# Tuning an antibody against ribosomal protein bL25

The target was bL25, a protein of the large ribosomal subunit of Blochmanniella floridana. Its binding site combined hydrophobic side chains on strands with polar loops and a neighboring helical surface.

Target sequence: MLIIKAILRTEIKKSITRKIRKNGGCPAVIYNKNKSPNINVQLSNKDLSHPENVHYFLKNNKVQILINNEFTITAKIQDVQYHPYKSNIIHIDFIHITTQSRS

Starting antibody Fv: VH: EVQLVQSGAEVKKPGASVKVSCKASGYNILDFIFHWVRQAPGQGLEWIGGIFPVLGAAKYRQKFQGRVTMTADTSTSTVYMELSSLRSEDTAVYYCAREGAPDDPFSPYLFPDVWGQGTLVTVSS VL: DVQVTQSPSSLSASVGDRVTITCRSSQSLRYSDGIDLLSWYLHKPGKAPQLLIYEDNRRYSGVPDRFSGSGSGTDFTLTISSLQPEDFATYYCMQYAYSPPTFGQGTKVEIK

Predicted starting complex, target first:
């Protein structure tokens, strides 16, 4: 199962998401199913576009997300948005499935 | 203004437990990861563990596994660390710290930037 | 665990001196895009640690420009270009590239 590195972000404004993309990042949201708030992260486009990884980014595929090099979750890809005329990913929505216990 | 305010000093006997509180003000604790770090007399800083409140998940350094529990209470904006089976070697100042939220959105958020004032826990017979 | 080792353990200096402190990691701390995940803290007795430098060479908000960091994945240096009275403290490096994060043993900077 693919492990994707993610960095928490607290700013979700449009100007910040543009800066993230300009600097080689990809904004993403991890949706929690029940009562928990969403988790806003950024991913690296280098990791997303790596030839070995590119086929994992399909709706309903499961991935592991390593958040801030500390916490790992299993998530399902809900949606992937691509740039209209480039092949790069500009946003990903995930659904949180499980938190890795035994941390 | 961002602050972490910790509970007061405690004196404990060997074998007891201590629960240190760390109250956050100025932000939602569900958006951050928190760390606990201690300094024994004459020693350096030692990481104990961390908690990610939105996931309800904690990670502990192996030497503390089984003796430490970290929890969070969002209704009071407070994170806790409980250390059980206390020994004299556990005498230390205990700090909570929030993982960084720097001005640069591309910085990894593993570095603690806001620290509590510390809580002295003394374990003596 | 990844080990980080500081040198020296202590030093004596006068106001105005240039001070250098080194930190060596047992493994490369290089993250994606060539960023080294090492920070420097200042710690005074009875006070909370203060973040000075993160990502090897980036000053935290409000930190004076006399503090600078440099490094090469495994070898890192904190430099204080002109020591001030408030800079007498113990300094720690910390790696956060690997779990668990680990601190150096500290460098005490004392007034001569």
């Amino acid at each position: 199962m693919l492990i994707i590195k993610a960095i928490l972000r607290t700013e979700i404004k449009k100007s910040i998401t543009r800066k993230i993309r300009k600097n080689g990042g990809c904004p993403a949201v991890i949706y929690n199913k029940n009562k928990s708030p969403n988790i806003n992260v950024q991913l690296s486009n280098k990791d997303l576009s790596h030839p070995e990884n590119v086929h994992y980014f399909l709706k309903n595929n499961k991935v592991q997300i390593l958040i801030n090099n500390e916490f790992t979750i299993t998530a399902k890809i809900q949606d992937v948005q691509y740039h209209p005329y480039k092949s790069n990913i500009i946003h990903i929505d995930f659904i949180h499935i499980t938190t890795q216990s035994r941390s | 203004e961002v602050q972490l305010v910790q509970s007061g000093a405690e004196v404990k006997k060997p074998g007891a437990s201590v629960k240190v509180s760390c109250k956050a003000s100025g932000y939602n604790i569900l958006d951050f990861i928190f760390h606990w770090v201690r300094q024994a007399p004459g020693q350096g800083l030692e990481w104990i563990g961390g908690i990610f409140p939105v996931l309800g998940a904690a990670k502990y350094r192996q030497k503390f596994q089984g003796r430490v529990t970290m929890t969070a209470d969002t209704s009071t904006s407070t994170v806790y660390m409980e250390l059980s089976s206390l020994r004299s070697e556990d005498t230390a100042v205990y700090y909570c710290a929030r993982e960084g939220a720097p001005d640069d959105p591309f910085s990894p958020y593993l570095f603690p930037d806001v620290w509590g004032q510390g809580t002295l826990v003394t374990v003596s017979s | 665990d990844v080990q980080v080792t500081q040198s020296p353990s202590s030093l004596s200096a006068s106001v105005g001196d240039r001070v250098t402190i080194t930190c060596r990691s047992s493994q490369s701390l290089r993250y994606s895009d060539g960023i080294d995940l090492l920070s420097w803290y200042l710690h005074k007795p009875g006070k909370a640690p203060q973040l000075l430098i993160y990502e090897d060479n980036r000053r935290y908000s409000g930190v004076p420009d006399r503090f600078s960091g440099s490094g090469s994945g495994t070898d890192f240096t904190l430099t204080i270009s002109s020591l001030q009275p408030e800079d007498f403290a113990t300094y720690y490096c910390m790696q956060y590239a690997y779990s668990p994060p680990t601190f150096g043993q500290g460098t005490k900077v004392e007034i001569k």

All structures and binding effects here were computed rather than measured, and they may be mistaken. The prefixes H: and L: mark the antibody's heavy and light chains, and target residues have no prefix. Numbering is sequential along each chain and follows no antibody scheme. Each round began from the best design so far and was compared with it.

## Round 1: H:E99V and H:Y109S

The variant with H:E99V and H:Y109S was predicted to bind more tightly than the starting design. In CDR-H3, H:E99 had hydrogen-bonded to N68 but sat near E70, another negative charge. Valine gave up the bond and removed the charge, and H:H35 came to rest against E70. Serine at H:109 lost the tyrosine's contact with I7 while keeping the backbone hydrogen bond to N68.

Relief of charge repulsion was a plausible explanation, although the substitutions were not tested separately. Both were carried forward.

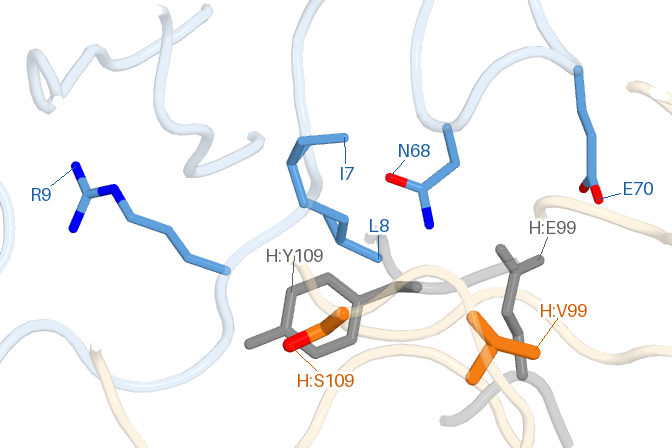
H:Y109S and H:E99V near I7, N68 and E70, with old side chains in gray, new ones in orange and target residues in blue. Each close-up shows one of several predicted models, with close polar atoms joined by dashes; the text follows the consensus of the predictions, so the two can differ.

## Round 2: H:P108G and H:L110Y

For H:P108G with H:L110Y, the predicted outcome was essentially no change in affinity. Glycine loosened the proline's contact with I7, while tyrosine lay against I7 and N68 as leucine had. Between them, H:S109 settled against L8 and formed hydrogen bonds to its backbone and to T10. Gains and losses may have balanced, and neither substitution was kept.

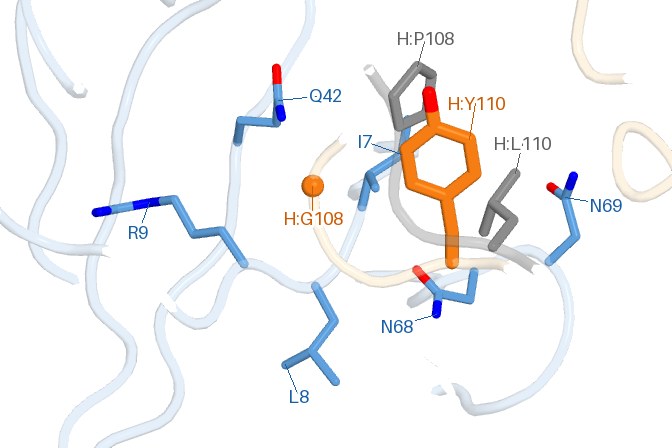
H:L110Y and H:P108G with I7, L8, Q42 and N68.

## Round 3: H:V54L and H:S109Y

Taken together, H:V54L and H:S109Y appeared to disfavor binding in the model. Leucine in CDR-H2 met P37 and I39 just as valine had, and the restored tyrosine kept the backbone bond to N68. New contacts even formed elsewhere, including H:P102 with E11, so the contacts did not explain the decline. The pair was discarded.

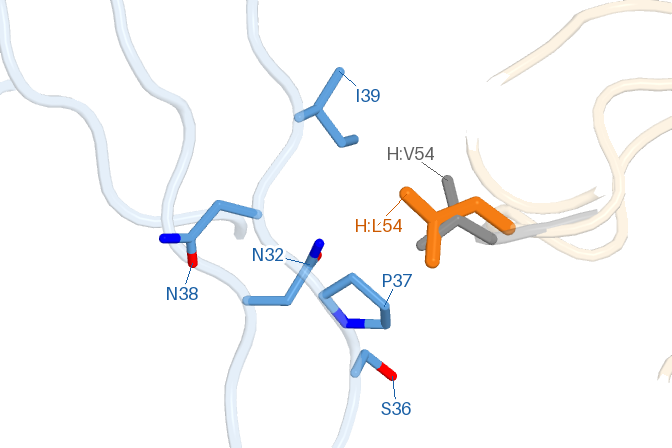
H:V54L with S36, P37 and I39.

## Round 4: H:V54A and H:G100S

What H:V54A and H:G100S did to predicted binding was weaken it. Alanine still reached I39 but no longer P37, and H:100 made no stable target contact as either glycine or serine. H:L55 lost T99 and H:L110 lost I7, although H:K59 gained contacts with the E70 backbone and F71. Thinner hydrophobic packing may have been the cost. Neither substitution was retained.

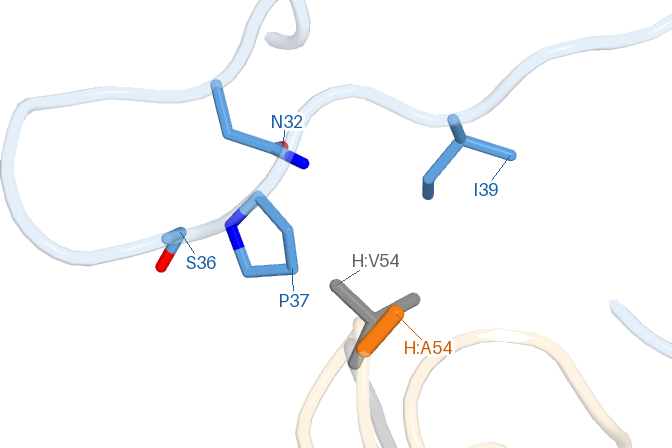
H:V54A with S36, P37 and I39.

## Round 5: H:I51Y and H:S107Y

Introducing H:I51Y and H:S107Y slightly increased the computed affinity. Before and after, H:51 only grazed F71 and H:107 only grazed Q42, so the contacts offered no clear reason for the small gain. Both tyrosines joined the best design so far.

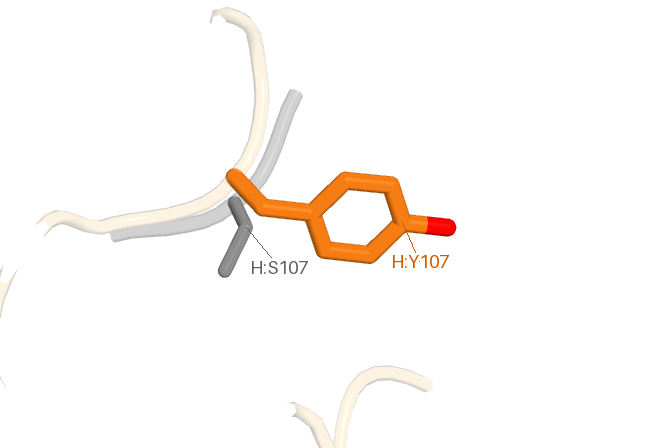
H:S107Y, with no target residue near enough to draw.

## Round 6: H:K59D and H:P105I

When we introduced H:K59D and H:P105I, what we saw was roughly steady predicted binding. H:K59 had lain against E70, close to the positive R102. Aspartate made a salt bridge with R102 and touched F71, but put a negative charge beside E70, apparently trading one repulsion for another. Isoleucine at H:105 lost the proline's contacts with E11 and I16, while H:A101 gained a backbone hydrogen bond to T10. The pair was not adopted.

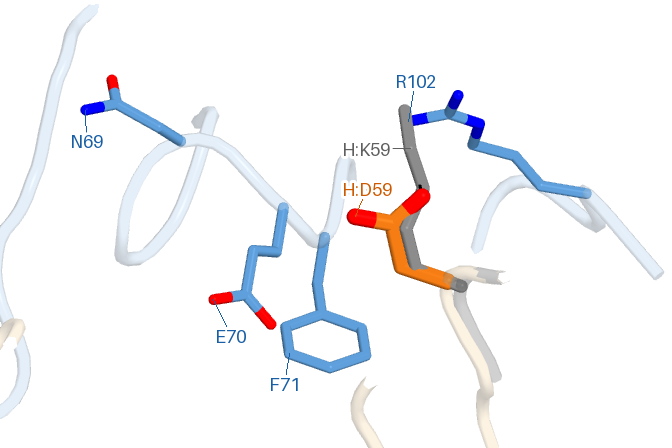
H:K59D with E70, F71 and R102.

## Round 7: H:Y51I

The H:Y51I variant was expected to bind about as well as the best design so far. Isoleucine, like tyrosine, merely brushed F71, though some packing shifted elsewhere. This reversal hinted that H:S107Y had mattered more in round 5, but so slight a gain was hard to assign. H:Y51 stayed.

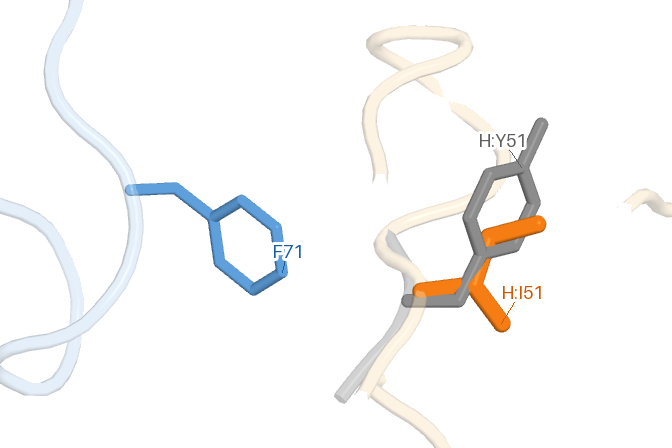
H:Y51I beside F71.

## Round 8: H:L55M and H:P105M

For H:L55M with H:P105M, the prediction was a large loss of affinity. Leucine had spanned I39 and I73, whereas methionine held only I73. At H:105, methionine gave up E11 and I16 for a glancing contact with Q42. The backbone bond from L:A97 to N69 also disappeared.

Because losing the proline had been tolerated in round 6, suspicion fell on H:55, where branched leucine may have fitted better than flexible methionine. Neither substitution was isolated, and both were dropped.

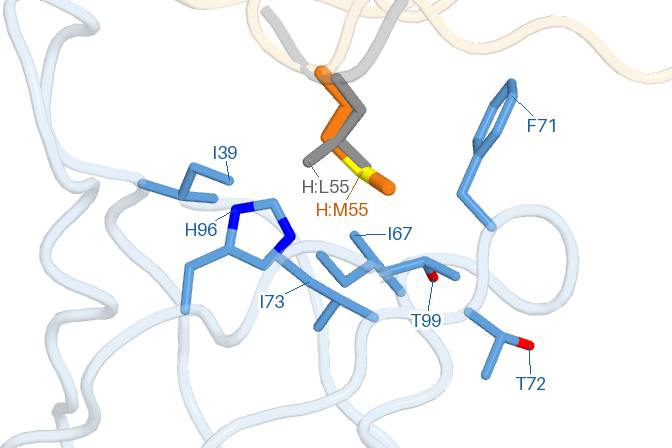
H:L55M with I39, I73 and T99.

## Round 9: H:G100N and H:F106P

As a pair, H:G100N and H:F106P appeared to disfavor modelled binding slightly. The H:F106 ring had rested on the helical residues K19, I20 and N23, and neither new residue made a lasting target contact. New hydrogen bonds from H:D103 to T10, and packing of H:A101 against L8, may have softened the loss. The pair was set aside.

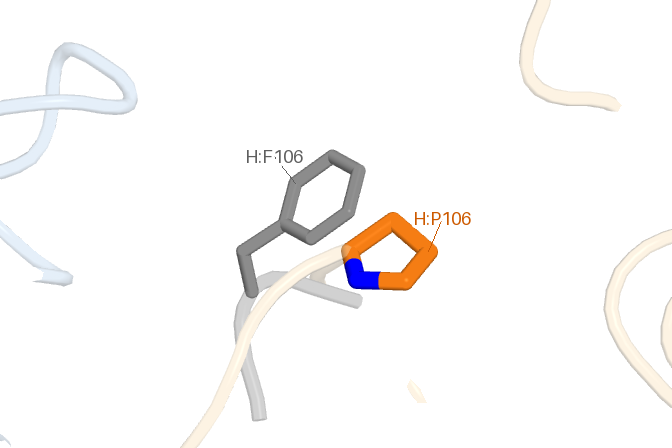
H:F106P, with the old binder overlaid on the new pose and no target residue near enough to draw.

## Round 10: H:F52V

What H:F52V did to predicted binding was weaken it severely. This CDR-H2 phenylalanine had covered a hydrophobic patch formed by L8, I39, I67 and F71. With valine, the antibody could not be placed reliably on the target, so no new contacts could be read. The smaller side chain probably could not span the patch as the ring had. H:F52 was retained.

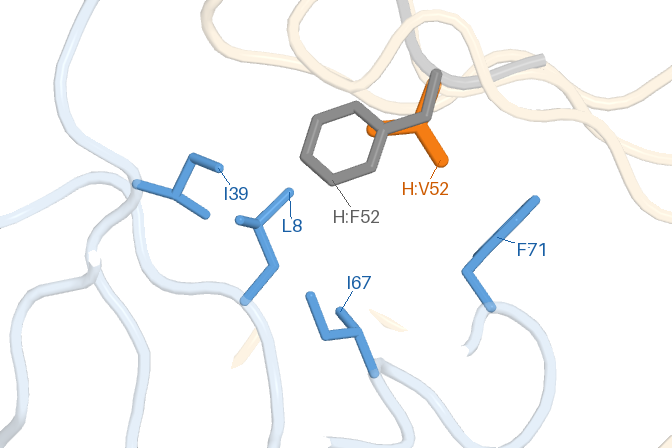
H:F52V with L8, I39, I67 and F71.

## Round 11: L:D33T

Introducing L:D33T slightly increased the predicted affinity. The CDR-L1 aspartate had made no stable contact, and threonine only skimmed N23, but neighboring L:S32 gained a hydrogen bond to S44. The benefit may have been indirect, with an uncharged residue letting the loop settle against the target. The substitution was carried forward.

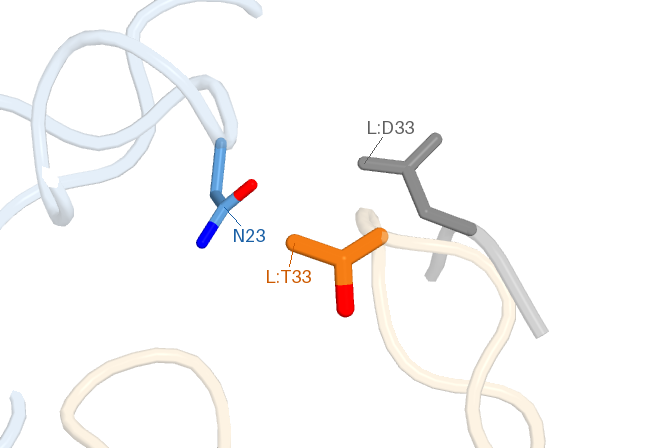
L:D33T beside N23.

## Round 12: H:P108G and L:P101F

With H:P108G and L:P101F in place, we saw tighter computed binding. In CDR-L3, phenylalanine packed against N69 and E70, where proline had scarcely reached E70, although L:S99 lost its contact with N69. Glycine at H:108 again eased off I7 while H:S109 paired with the backbone of L8. The H:F106 backbone also bonded to Q42.

The glycine had brought no net gain alongside H:L110Y in round 2, so the new ring was a likely contributor, alone or in cooperation with it. Both substitutions were kept.

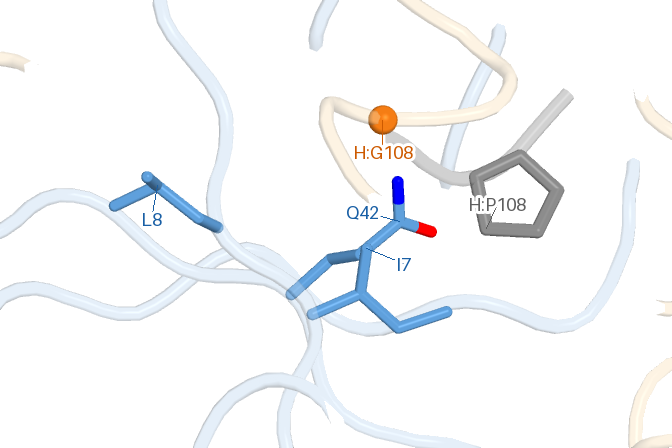
H:P108G with I7, L8 and Q42.

## Round 13: H:I33G and H:K59N

The variant with H:I33G and H:K59N was predicted to bind far less tightly than the best design so far. H:I33 in CDR-H1 had contacted L8, N68 and F71, and H:K59 had rested on E70. The variant yielded no trustworthy bound structure. Removing the isoleucine side chain from the hydrophobic patch seemed the likelier cause, since H:59 had accepted aspartate in round 6, but the effects could not be separated. Both were rejected.

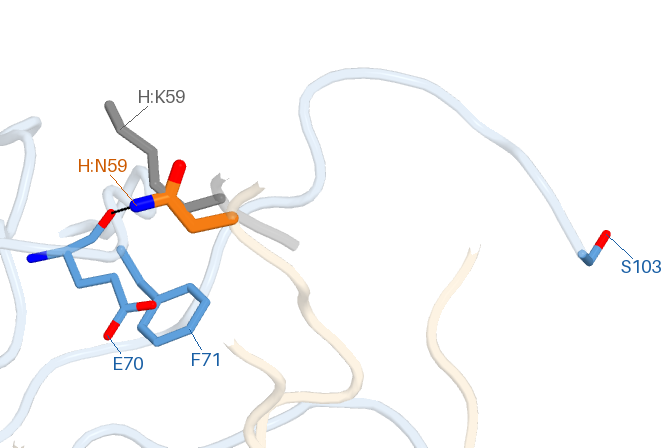
H:K59N with E70, F71 and S103.

## Round 14: H:L110F and L:D56G

For H:L110F with L:D56G, the predicted outcome was little change in affinity. Phenylalanine kept the leucine's contacts with I7 and N68 and added N69, while L:56 had no stable contact in either form. Elsewhere, CDR-L1 lost its hold on S44 and H:K59 bonded to the S103 backbone. As in round 2, a ring at H:110 brought no evident advantage, and the pair was left out.

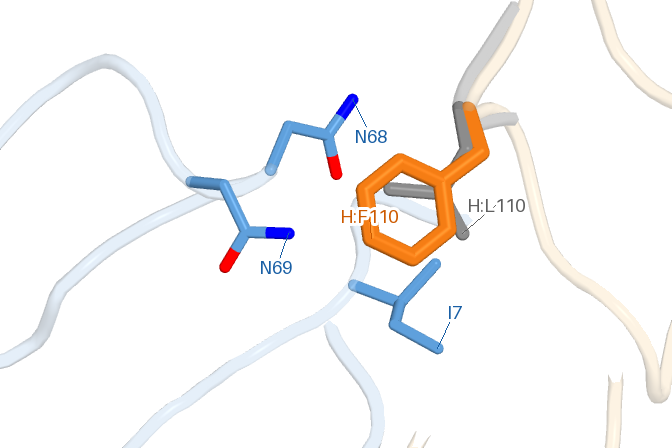
H:L110F with I7, N68 and N69.

## Round 15: H:F32Y and H:G108T

Together, H:F32Y and H:G108T appeared neutral for predicted binding. Tyrosine lay against T10 as phenylalanine had. Threonine added packing with I7 and Q42, but H:V54 lost P37 and H:L55 lost T99, perhaps cancelling the benefit. Glycine thus did not seem essential at H:108, though neither substitution was taken up.

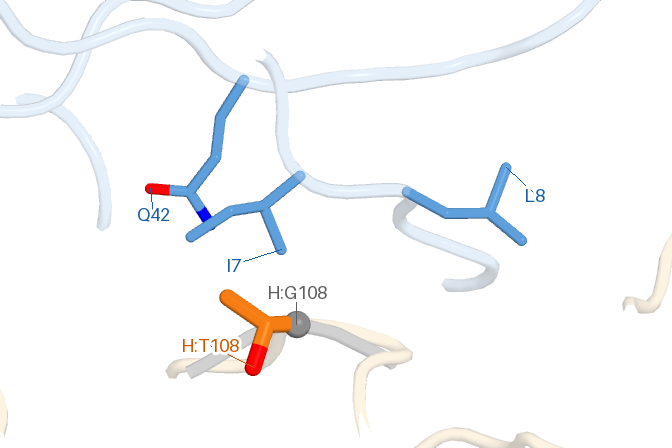
H:G108T with I7, L8 and Q42.

## Round 16: H:F32Q and H:A58F

What H:F32Q and H:A58F did to modelled binding was leave it about as it was. Glutamine retained only a faint contact with T10. Phenylalanine at H:58 reached S101 and R102 at the target's C-terminal end, where alanine had only grazed F71, while the H:F106 backbone bond to Q42 was lost. These exchanges apparently evened out, and the pair was not kept.

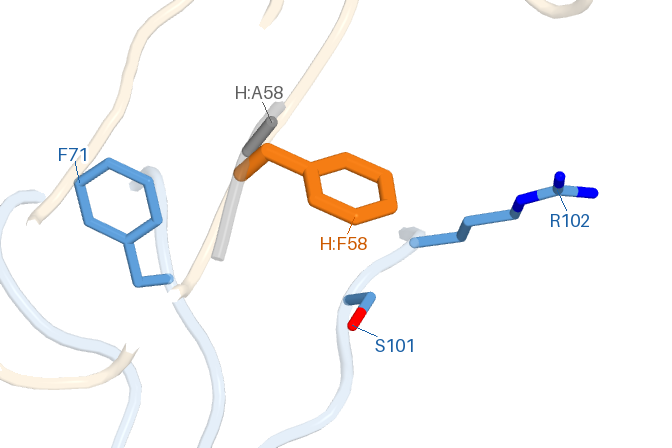
H:A58F with F71, S101 and R102.

## What the predictions favored

The best design overall came from round 12 and carried H:I51Y, H:E99V, H:S107Y, H:P108G, H:Y109S, L:D33T and L:P101F. It was predicted to bind far better than the start, with a confidently modelled interface.

Final sequence: VH: EVQLVQSGAEVKKPGASVKVSCKASGYNILDFIFHWVRQAPGQGLEWIGGYFPVLGAAKYRQKFQGRVTMTADTSTSTVYMELSSLRSEDTAVYYCARVGAPDDPFYGSLFPDVWGQGTLVTVSS VL: DVQVTQSPSSLSASVGDRVTITCRSSQSLRYSTGIDLLSWYLHKPGKAPQLLIYEDNRRYSGVPDRFSGSGSGTDFTLTISSLQPEDFATYYCMQYAYSPFTFGQGTKVEIK

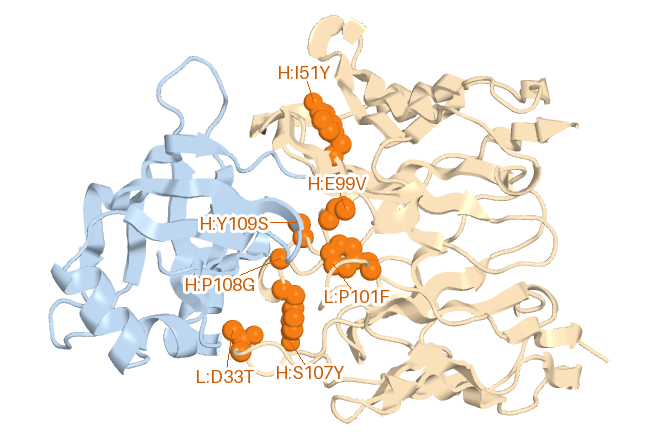
The whole final complex, with the target in pale blue, the antibody in pale orange and side chains that differ from the start as orange spheres.

Above all, the predictions favored hydrophobic cover for L8, I39, I67, F71 and I73. The clearest evidence was for the aromatic ring of H:F52. Paired substitutions also supported keeping the branched H:I33, H:V54 and H:L55, and variants with either a larger or a smaller residue at H:54 fared worse.

Around N68, N69 and E70, the favored designs had an uncharged residue at H:99, a ring at L:101 and backbone hydrogen bonds to both asparagines. They also had a small serine at H:109, a phenylalanine at H:106 against the helix and, for a slight gain, neutral threonine at L:33. Positions H:32, H:51, H:108 and H:110 appeared more forgiving.

The predictions argued against shrinking side chains over the hydrophobic patch, or placing an acid beside E70 without a compensating partner. Extra contacts at the rim were no guarantee of better predicted binding, so keeping that patch covered came first.